# Design review: a minibinder against ribosomal protein L17

The starting design is a 71-residue minibinder that lays two helices and their acidic connecting loop against an arginine-rich, helical face of 50S ribosomal protein L17 from Candidatus Sungbacteria. Nothing here has been assayed; every structure and every effect on binding is a computed prediction.

Target sequence: MRHRKKGRKFGRERNIRRALMKSLAVSFFTKGRIETTEAKAKELRPFVERLISFGKNPTVAHRRIIAARVSPAITNAIIRMGEKMKSRNGGYTRVIKAGPRKSDSSQRAIIEAVE

Starting design: MSFKEKVEKKIKEFINAIKANFEMKDIWNEVGGGDEEVDEEEEEIMIKVMKLLKQDFINALIKLIKEHLQQ

In silico complex, binder last:
Amino acid sequence: MRHRKKGRKFGRERNIRRALMKSLAVSFFTKGRIETTEAKAKELRPFVERLISFGKNPTVAHRRIIAARVSPAITNAIIRMGEKMKSRNGGYTRVIKAGPRKSDSSQRAIIEAVE
Amino acid sequence: MSFKEKVEKKIKEFINAIKANFEMKDIWNEVGGGDEEVDEEEEEIMIKVMKLLKQDFINALIKLIKEHLQQ
Repeated sequence: MRHRKKGRKFGRERNIRRALMKSLAVSFFTKGRIETTEAKAKELRPFVERLISFGKNPTVAHRRIIAARVSPAITNAIIRMGEKMKSRNGGYTRVIKAGPRKSDSSQRAIIEAVE
Repeated sequence: MSFKEKVEKKIKEFINAIKANFEMKDIWNEVGGGDEEVDEEEEEIMIKVMKLLKQDFINALIKLIKEHLQQ
């Protein structure tokens, strides 16, 4: 049986996008803020905010989800940020427009944790 | 807290952990462009996490049962 499904390329492209977002999330939790394109900052925001919510309730299950889907190396950083956000029910980050870069006019933004 | 209440709490925690894992998967799907097809890498991650969550739950129940039987 030689039946092939279409859509193999969609899966590979999706994995590349997810790897980029994972890398941006690692940078965000390591530094507390990062500068990137406005589009990437807006895409990253719901993902990092969900991770912060997991850090507010650092169960073993939540630690395993964070370690598997992001990185074991920054799990403690995520938990520390969740502790800072205990009093909030969402809105853990802000995206600040940084204007276009001179060299290529790309729309830049800073994503950072709120206090 | 009674033995029954401790078991019910662990079951609730496990159900919530399963929901959290699927919620994170849905967020990743949206980041990937909203494609509902699941590739092999996402399937491997889902299976790995679910296996770990199940093992944690089973171990927690075994601990509760052992403690109860020692009373």

On the binder's first helix, Met24, Ile27, Trp28 and Val31 cover a patch that includes target Met21, Phe47, Leu51 and Phe54. In the loop, Asp35 pairs with target Arg14. On the second helix, Glu42 forms salt bridges with target Arg18 and Arg69, and Asp56 with target Arg64. Throughout, residues belong to the binder unless marked as the target's.

## 1. Asp23, Glu28 and Asp45

Status of aspartate in place of Glu23, glutamate in place of Trp28 and aspartate in place of Ile45: predicted affinity falls far below that of the starting design, which remains the running best. The variant cannot be placed reliably. Trp28 lies against target Arg18, Met21, Lys22 and Phe47, a partly greasy site that probably suits a carboxylate poorly, though the other changes may contribute.

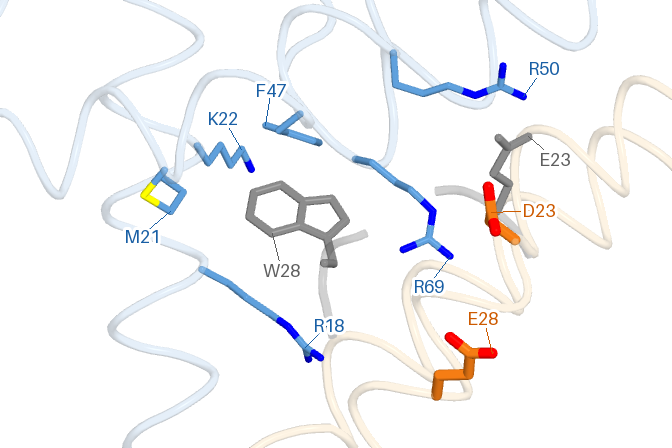
Glu28 and Asp23 overlaid on the earlier pose near target Arg18, Phe47 and Arg50, with old side chains gray, new ones orange and target residues blue. Here and below, any dashes link polar atoms that lie close in one sampled model; a bond that most other predictions lack is treated as absent in the text.

## 2. Pro31

With proline in place of Val31, predicted binding trails the running best by a wide margin. Valine touches target Met21 and hydrogen-bonds through its backbone to target Arg17; the variant has no dependable pose. Proline lacks an amide hydrogen and may distort this end of the first helix.

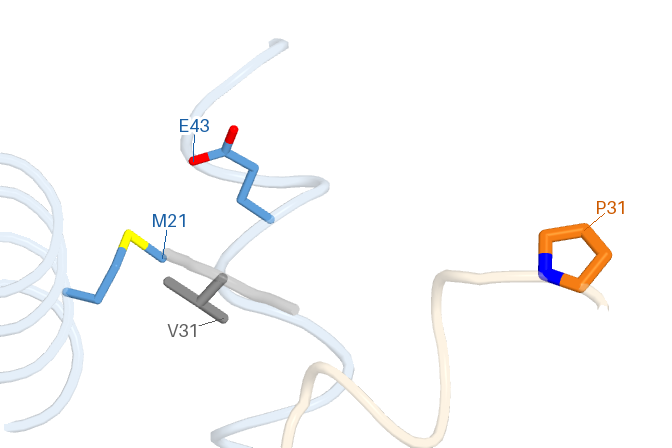
Pro31 overlaid on the earlier pose, with target Met21 and Glu43.

## 3. Met28, Gly30 and Tyr53

For methionine in place of Trp28, glycine in place of Glu30 and tyrosine in place of Leu53, we'd expect much weaker binding than the running best's. No clear binding mode emerges. Losing the broad indole, loosening the first helix with glycine and adding bulk beside target Ala61 are all plausible costs.

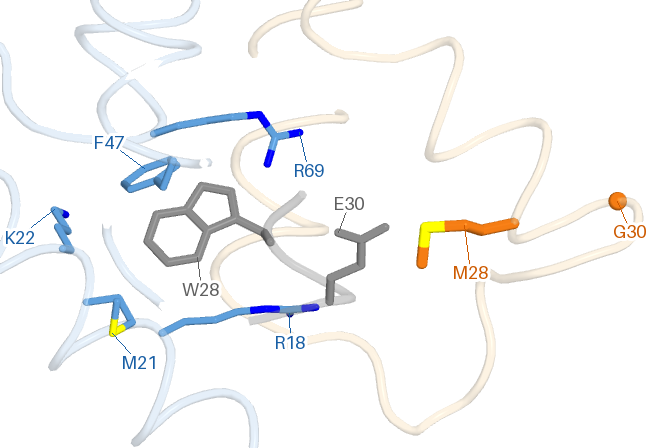
Met28 and Gly30 on the earlier pose, with target Arg18, Met21 and Phe47.

## 4. Phe37, Thr39 and Val52

Putting phenylalanine in place of Glu37, threonine in place of Asp39 and valine in place of Leu52 sharply reduces predicted affinity. Both loop acids skim target Arg14, while Leu52 rests on target Arg64. The new contacts are uncertain, but a less negative loop may be less attracted to this basic surface.

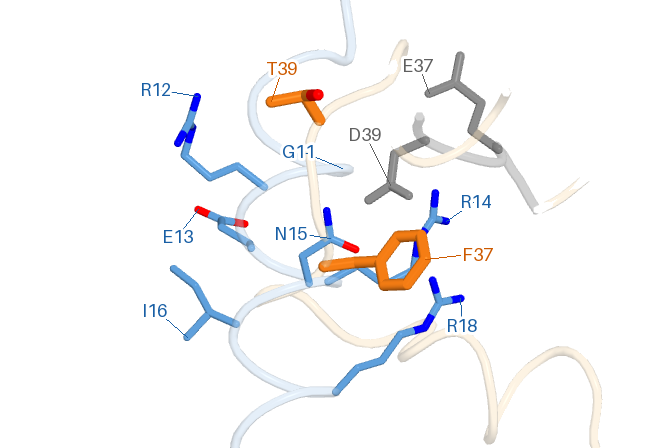
Thr39 and Phe37 on the earlier pose, with target Arg14, Asn15 and Arg18.

## 5. Arg37, Asn53 and Arg56

Here's what arginine in place of both Glu37 and Asp56, with asparagine in place of Leu53, does to this binder: it greatly lowers computed affinity. The complex is unresolved. The arginines would bring like charges toward target Arg14 and Arg64, and asparagine gives up a nonpolar side chain beside target Ala61.

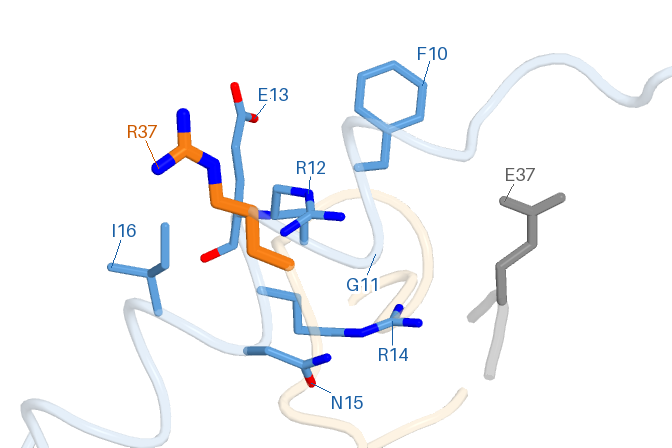
Arg37 on the earlier pose, with target Arg12, Arg14 and Asn15.

## 6. Gln41

Status of glutamine in place of Glu41: predicted affinity is diminished versus the running best. This second-helix glutamate hydrogen-bonds to target Asn15, and the variant's placement is uncertain. Glutamine is similar in size and can also hydrogen-bond, so the missing charge is the likelier cause.

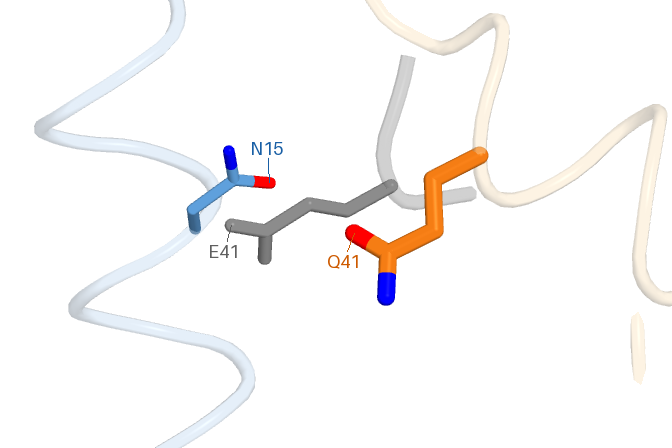
Glutamine in place of Glu41, with target Asn15.

## 7. Arg23, Ser31 and Glu56

With arginine in place of Glu23, serine in place of Val31 and glutamate in place of Asp56, modelled binding lags far behind the running best. The old residues meet target Arg50, Met21 and Arg64, respectively. Charge reversal beside target Arg50 could hurt, but without a trustworthy pose the effects cannot be separated.

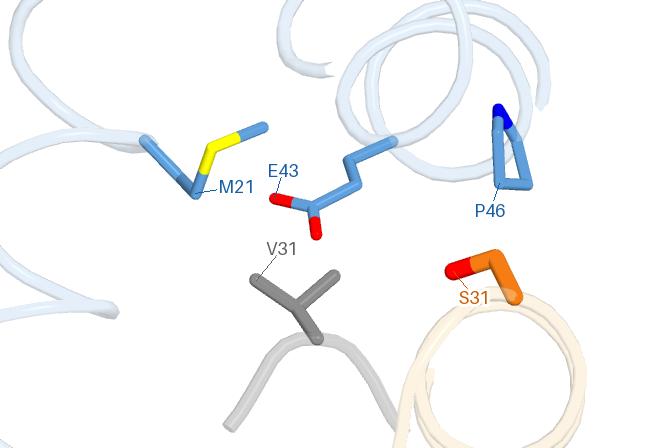
Ser31 on the earlier pose, with target Met21, Glu43 and Pro46.

## 8. Val17, Leu23 and Phe28

For valine in place of Ala17, leucine in place of Glu23 and phenylalanine in place of Trp28, we'd expect far weaker binding than the running best's. The variant finds no settled position. Leucine cannot form the salt bridge to target Arg50, phenylalanine offers less surface than tryptophan, and valine might crowd target Ala61 and Ile65.

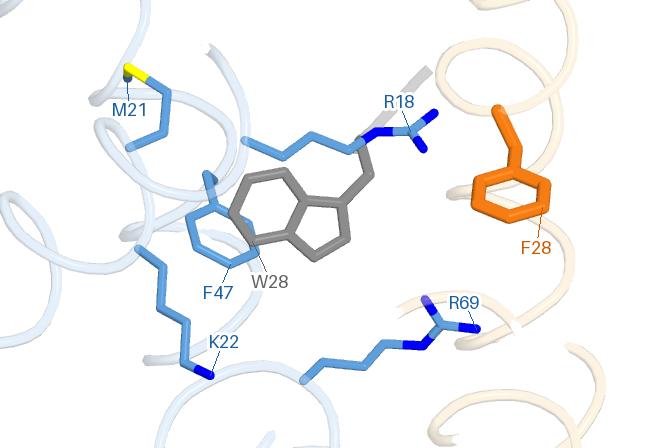
Phe28 on the earlier pose, with target Arg18, Lys22 and Phe47.

## 9. Ser37, Thr45 and Ile49

Putting serine in place of Glu37, threonine in place of Ile45 and isoleucine in place of Val49 enhances predicted affinity, and all three changes carry forward. On the second helix, Ile49 settles against target Ile65 and Ala68, which valine only grazes. Thr45 keeps the contact with target Arg69 and Ser37 stays marginal to target Arg14, while Asn21 loses its hydrogen bond to target Arg69. Fuller packing at position 49 is a plausible explanation, though that change is not tested alone.

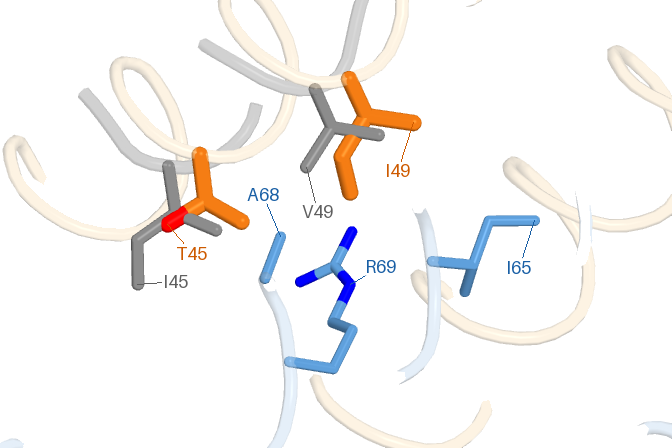
Ile49 and Thr45, with target Ile65, Ala68 and Arg69.

## 10. Gly37, Gln52 and Phe53

Here's what glycine in place of Ser37, glutamine in place of Leu52 and phenylalanine in place of Leu53 do: they lower predicted affinity steeply from the new running best. The leucines contact target Arg64 and Ala61, and the serine brushes target Arg14. With no reliable pose, this design alone cannot distinguish a loop effect from a helix effect.

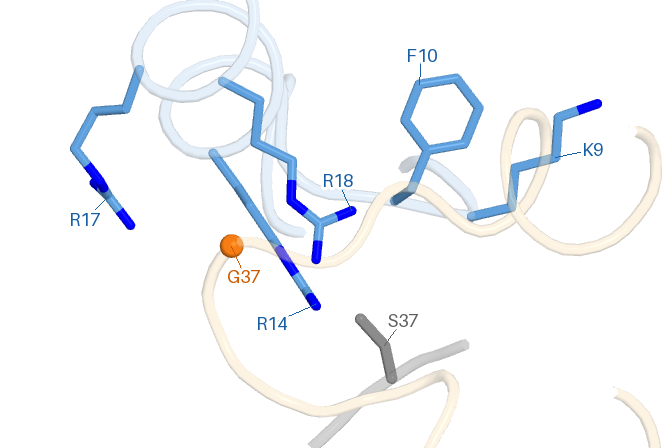
Gly37 on the earlier pose, with target Phe10, Arg14 and Arg17.

## 11. Gly37

Status of glycine in place of Ser37 alone: predicted affinity is greatly diminished versus the running best. The binding mode becomes uncertain, which serine's faint contact with target Arg14 does not explain. Glycine may make the loop too flexible, and this change could suffice to account for design 10.

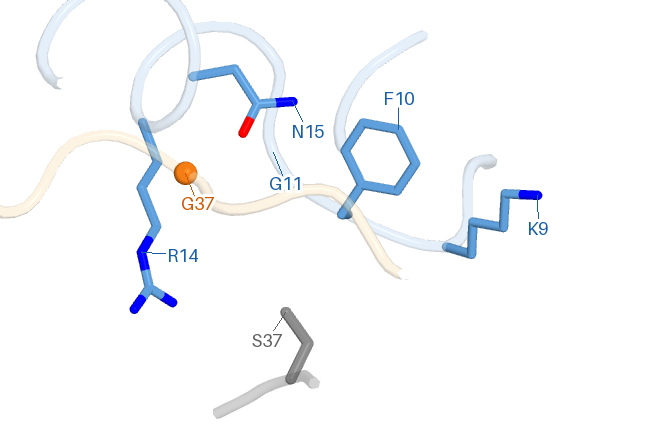
Gly37 on the earlier pose, with target Phe10, Arg14 and Asn15.

## 12. Pro42, His53 and Asn56

With proline in place of Glu42, histidine in place of Leu53 and asparagine in place of Asp56, computed binding falls far short of the running best. No firm placement results. The changes remove the acids paired with target Arg69 and Arg64 and alter the side chain facing target Ala61; proline may also disrupt the second helix.

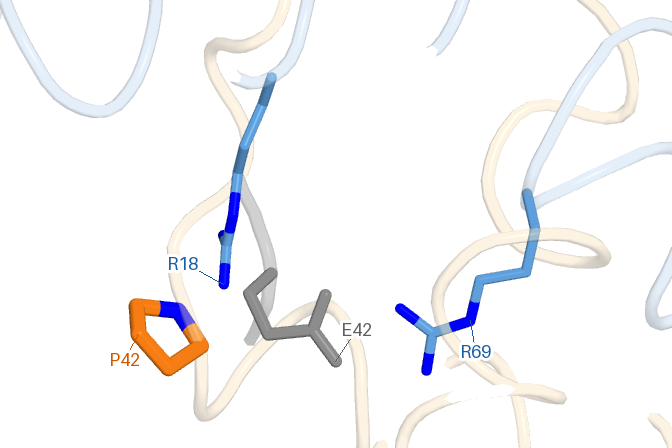
Pro42 on the earlier pose, with target Arg18 and Arg69.

## 13. Ala28, Lys29 and Met52

For alanine in place of Trp28, lysine in place of Asn29 and methionine in place of Leu52, we'd expect binding to be much weaker than the running best's. The new interface is undefined. Alanine presumably leaves target Phe47 less covered, while lysine puts positive charge where Asn29 hydrogen-bonds to target Arg18.

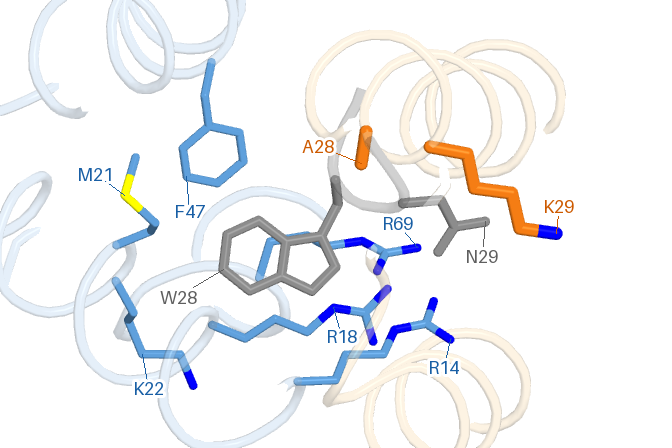
Ala28 and Lys29 on the earlier pose, with target Arg18, Lys22 and Phe47.

## 14. Glu38

Glutamate in place of Val38 enhances predicted affinity and joins the running best. Valine has no lasting target contact, whereas Glu38 makes a backbone hydrogen bond with target Arg14. Nearby, Asp35 gains a backbone hydrogen bond to the same arginine and a contact with target Phe10. Trp28 gains a backbone hydrogen bond to target Arg18, although Met24 loses touch with target Arg50. An extra acid plausibly draws the loop toward this basic region.

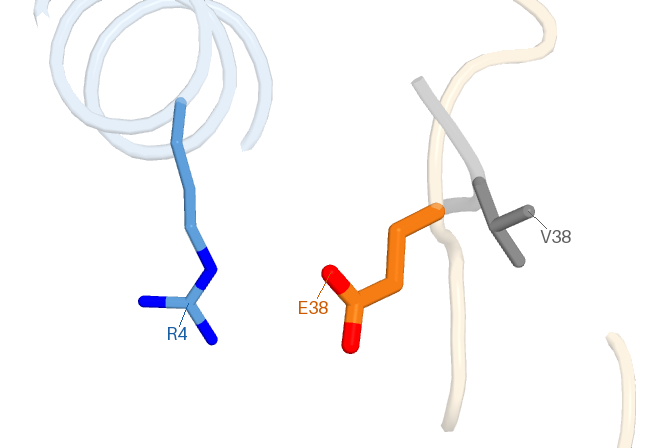
Glutamate in place of Val38, with target Arg4.

## 15. Glu56

Here's what glutamate in place of Asp56 does to this binder: it lowers predicted affinity drastically. Aspartate lies against target Arg64 in a salt bridge; glutamate instead touches and hydrogen-bonds to target Thr59. The charge is unchanged, which suggests that the added methylene spoils the geometry of the ion pair.

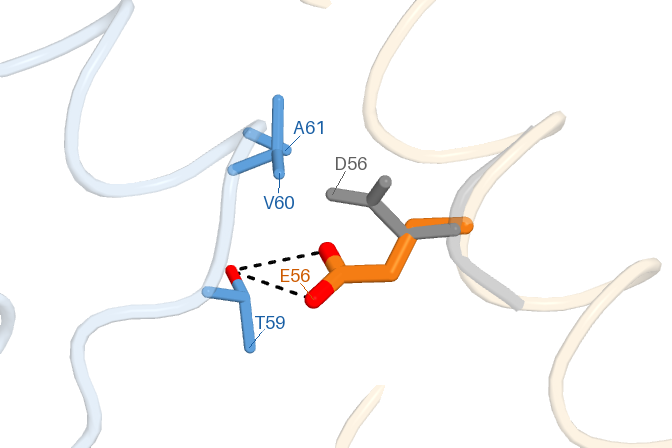
Glu56 with the old binder overlaid on the new pose, beside target Thr59, Val60 and Ala61.

## 16. Asn28

Status of asparagine in place of Trp28: modelled affinity is severely diminished versus the running best. Tryptophan here spans target Arg18, Phe47 and Arg69, and without it the binder cannot be positioned with confidence. This single change supports the inference that the site needs a large ring system, able to lie against aromatic and arginine side chains alike.

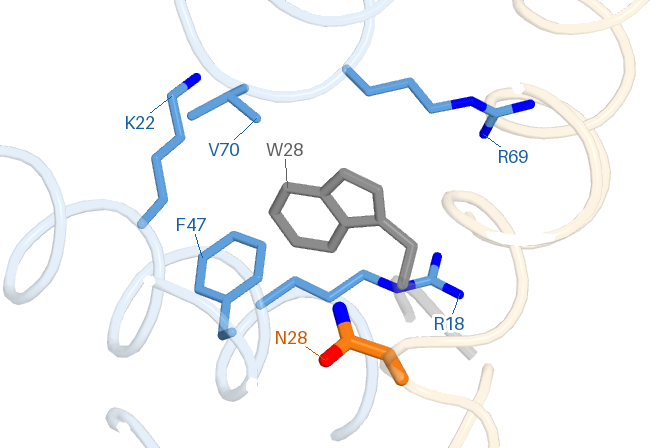
Asn28 on the earlier pose, with target Arg18, Phe47 and Arg69.

## 17. Leu21

With leucine in place of Asn21, predicted binding trails that of the running best. Either first-helix residue contacts target Ile65, so the local contacts do not explain the result. Elsewhere, Asp35 loses its contact with target Phe10 and backbone bond to target Arg14, and Ile49 parts from target Arg69. New contacts from Met24 to target Arg50 and Glu36 to target Phe10 apparently do not compensate.

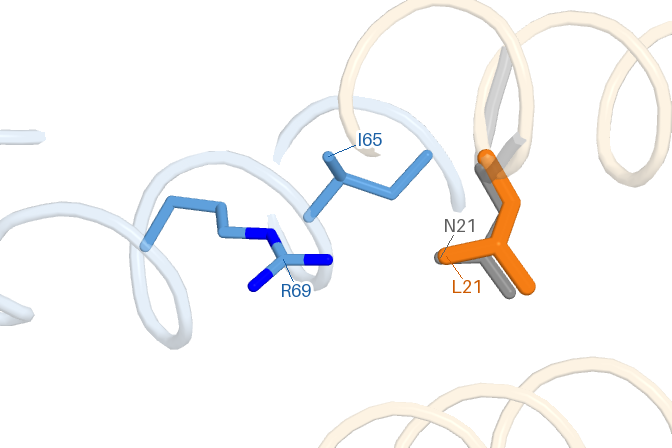
Leucine in place of Asn21, with target Ile65 and Arg69.

## 18. Phe46, Gln52 and Phe53

For phenylalanine in place of both Met46 and Leu53, with glutamine in place of Leu52, we'd expect stronger binding than the running best's, and all three changes are kept. Phe53 reaches target Ile65 as well as target Ala61. Gln52 eases away from target Arg64, and position 46 remains peripheral to target Arg69.

On the first helix, Ala20, Glu23 and Met24 gain contacts with target His62, Phe54 and Val70, respectively, while the losses include Glu23's salt bridge to target Arg50. Broader nonpolar packing may explain the gain, but no single change can take the credit.

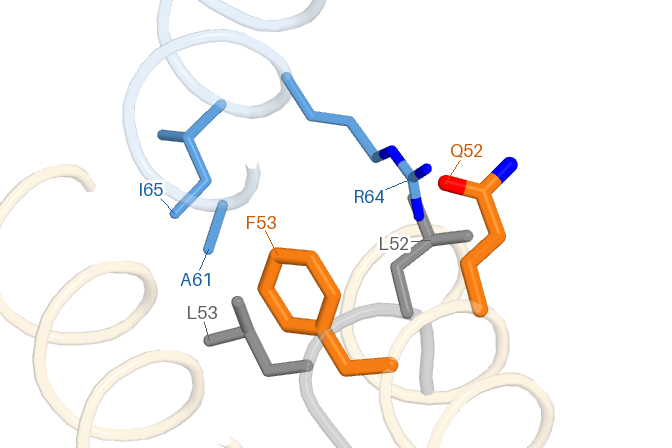
Phe53 and Gln52, with target Ala61, Arg64 and Ile65.

## 19. Ala32

Alanine in place of Gly32 enhances predicted affinity and is kept. The backbone hydrogen bond to target Arg17 persists, and alanine now nestles against target Arg18, which Val31 ceases to contact. In the loop, Glu36 and Glu38 gain salt bridges with target Arg69 and Arg14, respectively. The methyl group may both fill a small gap and steady the end of the first helix.

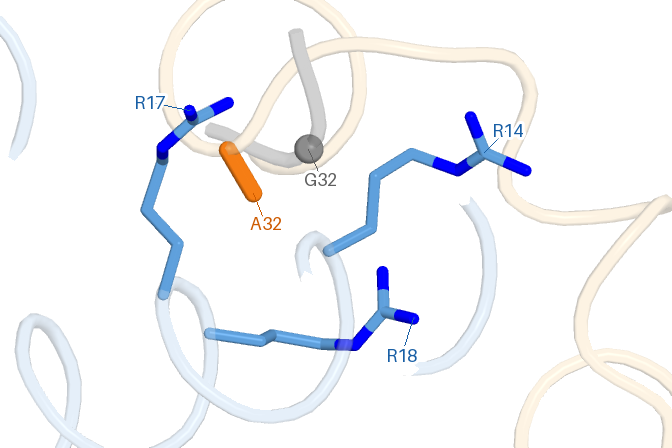
Alanine in place of Gly32, with target Arg14, Arg17 and Arg18.

## The resulting design

Design 19 is the overall best, with predicted binding far stronger than the starting design's. It carries Ala32, Ser37, Glu38, Thr45, Phe46, Ile49, Gln52 and Phe53.

Final sequence: MSFKEKVEKKIKEFINAIKANFEMKDIWNEVAGGDESEDEEEEETFIKIMKQFKQDFINALIKLIKEHLQQ

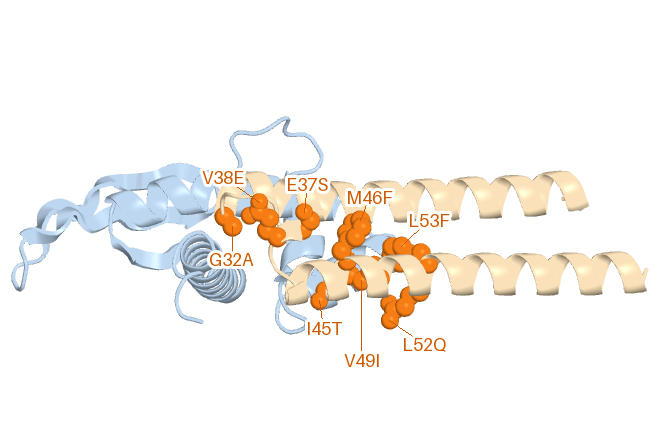
The whole final complex, with the target pale blue, the binder pale orange and side chains that differ from the start as orange spheres.

## What this target wants from a binder

The predictions favor a nonpolar core bordered by acids. On the first helix, Met24, Ile27, Trp28 and Val31 cover the surface around target Met21, Phe47 and Phe54. Position 28 appears to need tryptophan: every design replacing it fares far worse, although only asparagine is tested alone. Alanine is preferred to glycine at position 32. On the second helix, the larger hydrophobic residues Ile49 and Phe53 cover target Ala61, Ile65 and Ala68, though each arrives with other changes.

Around that core, the predictions favor carboxylates facing the target's arginines. Glu30 pairs with target Arg50, Glu38 with target Arg14, Asp39 and Glu42 with target Arg18, and Glu36 and Glu42 with target Arg69. Reach seems to matter alongside charge, since position 56, facing target Arg64, strongly prefers aspartate to glutamate.

The single-change predictions also argue against proline at position 31, glycine at 37, glutamine at 41 and leucine at 21. Added positive charge looks unpromising too, though that evidence comes only from combined changes.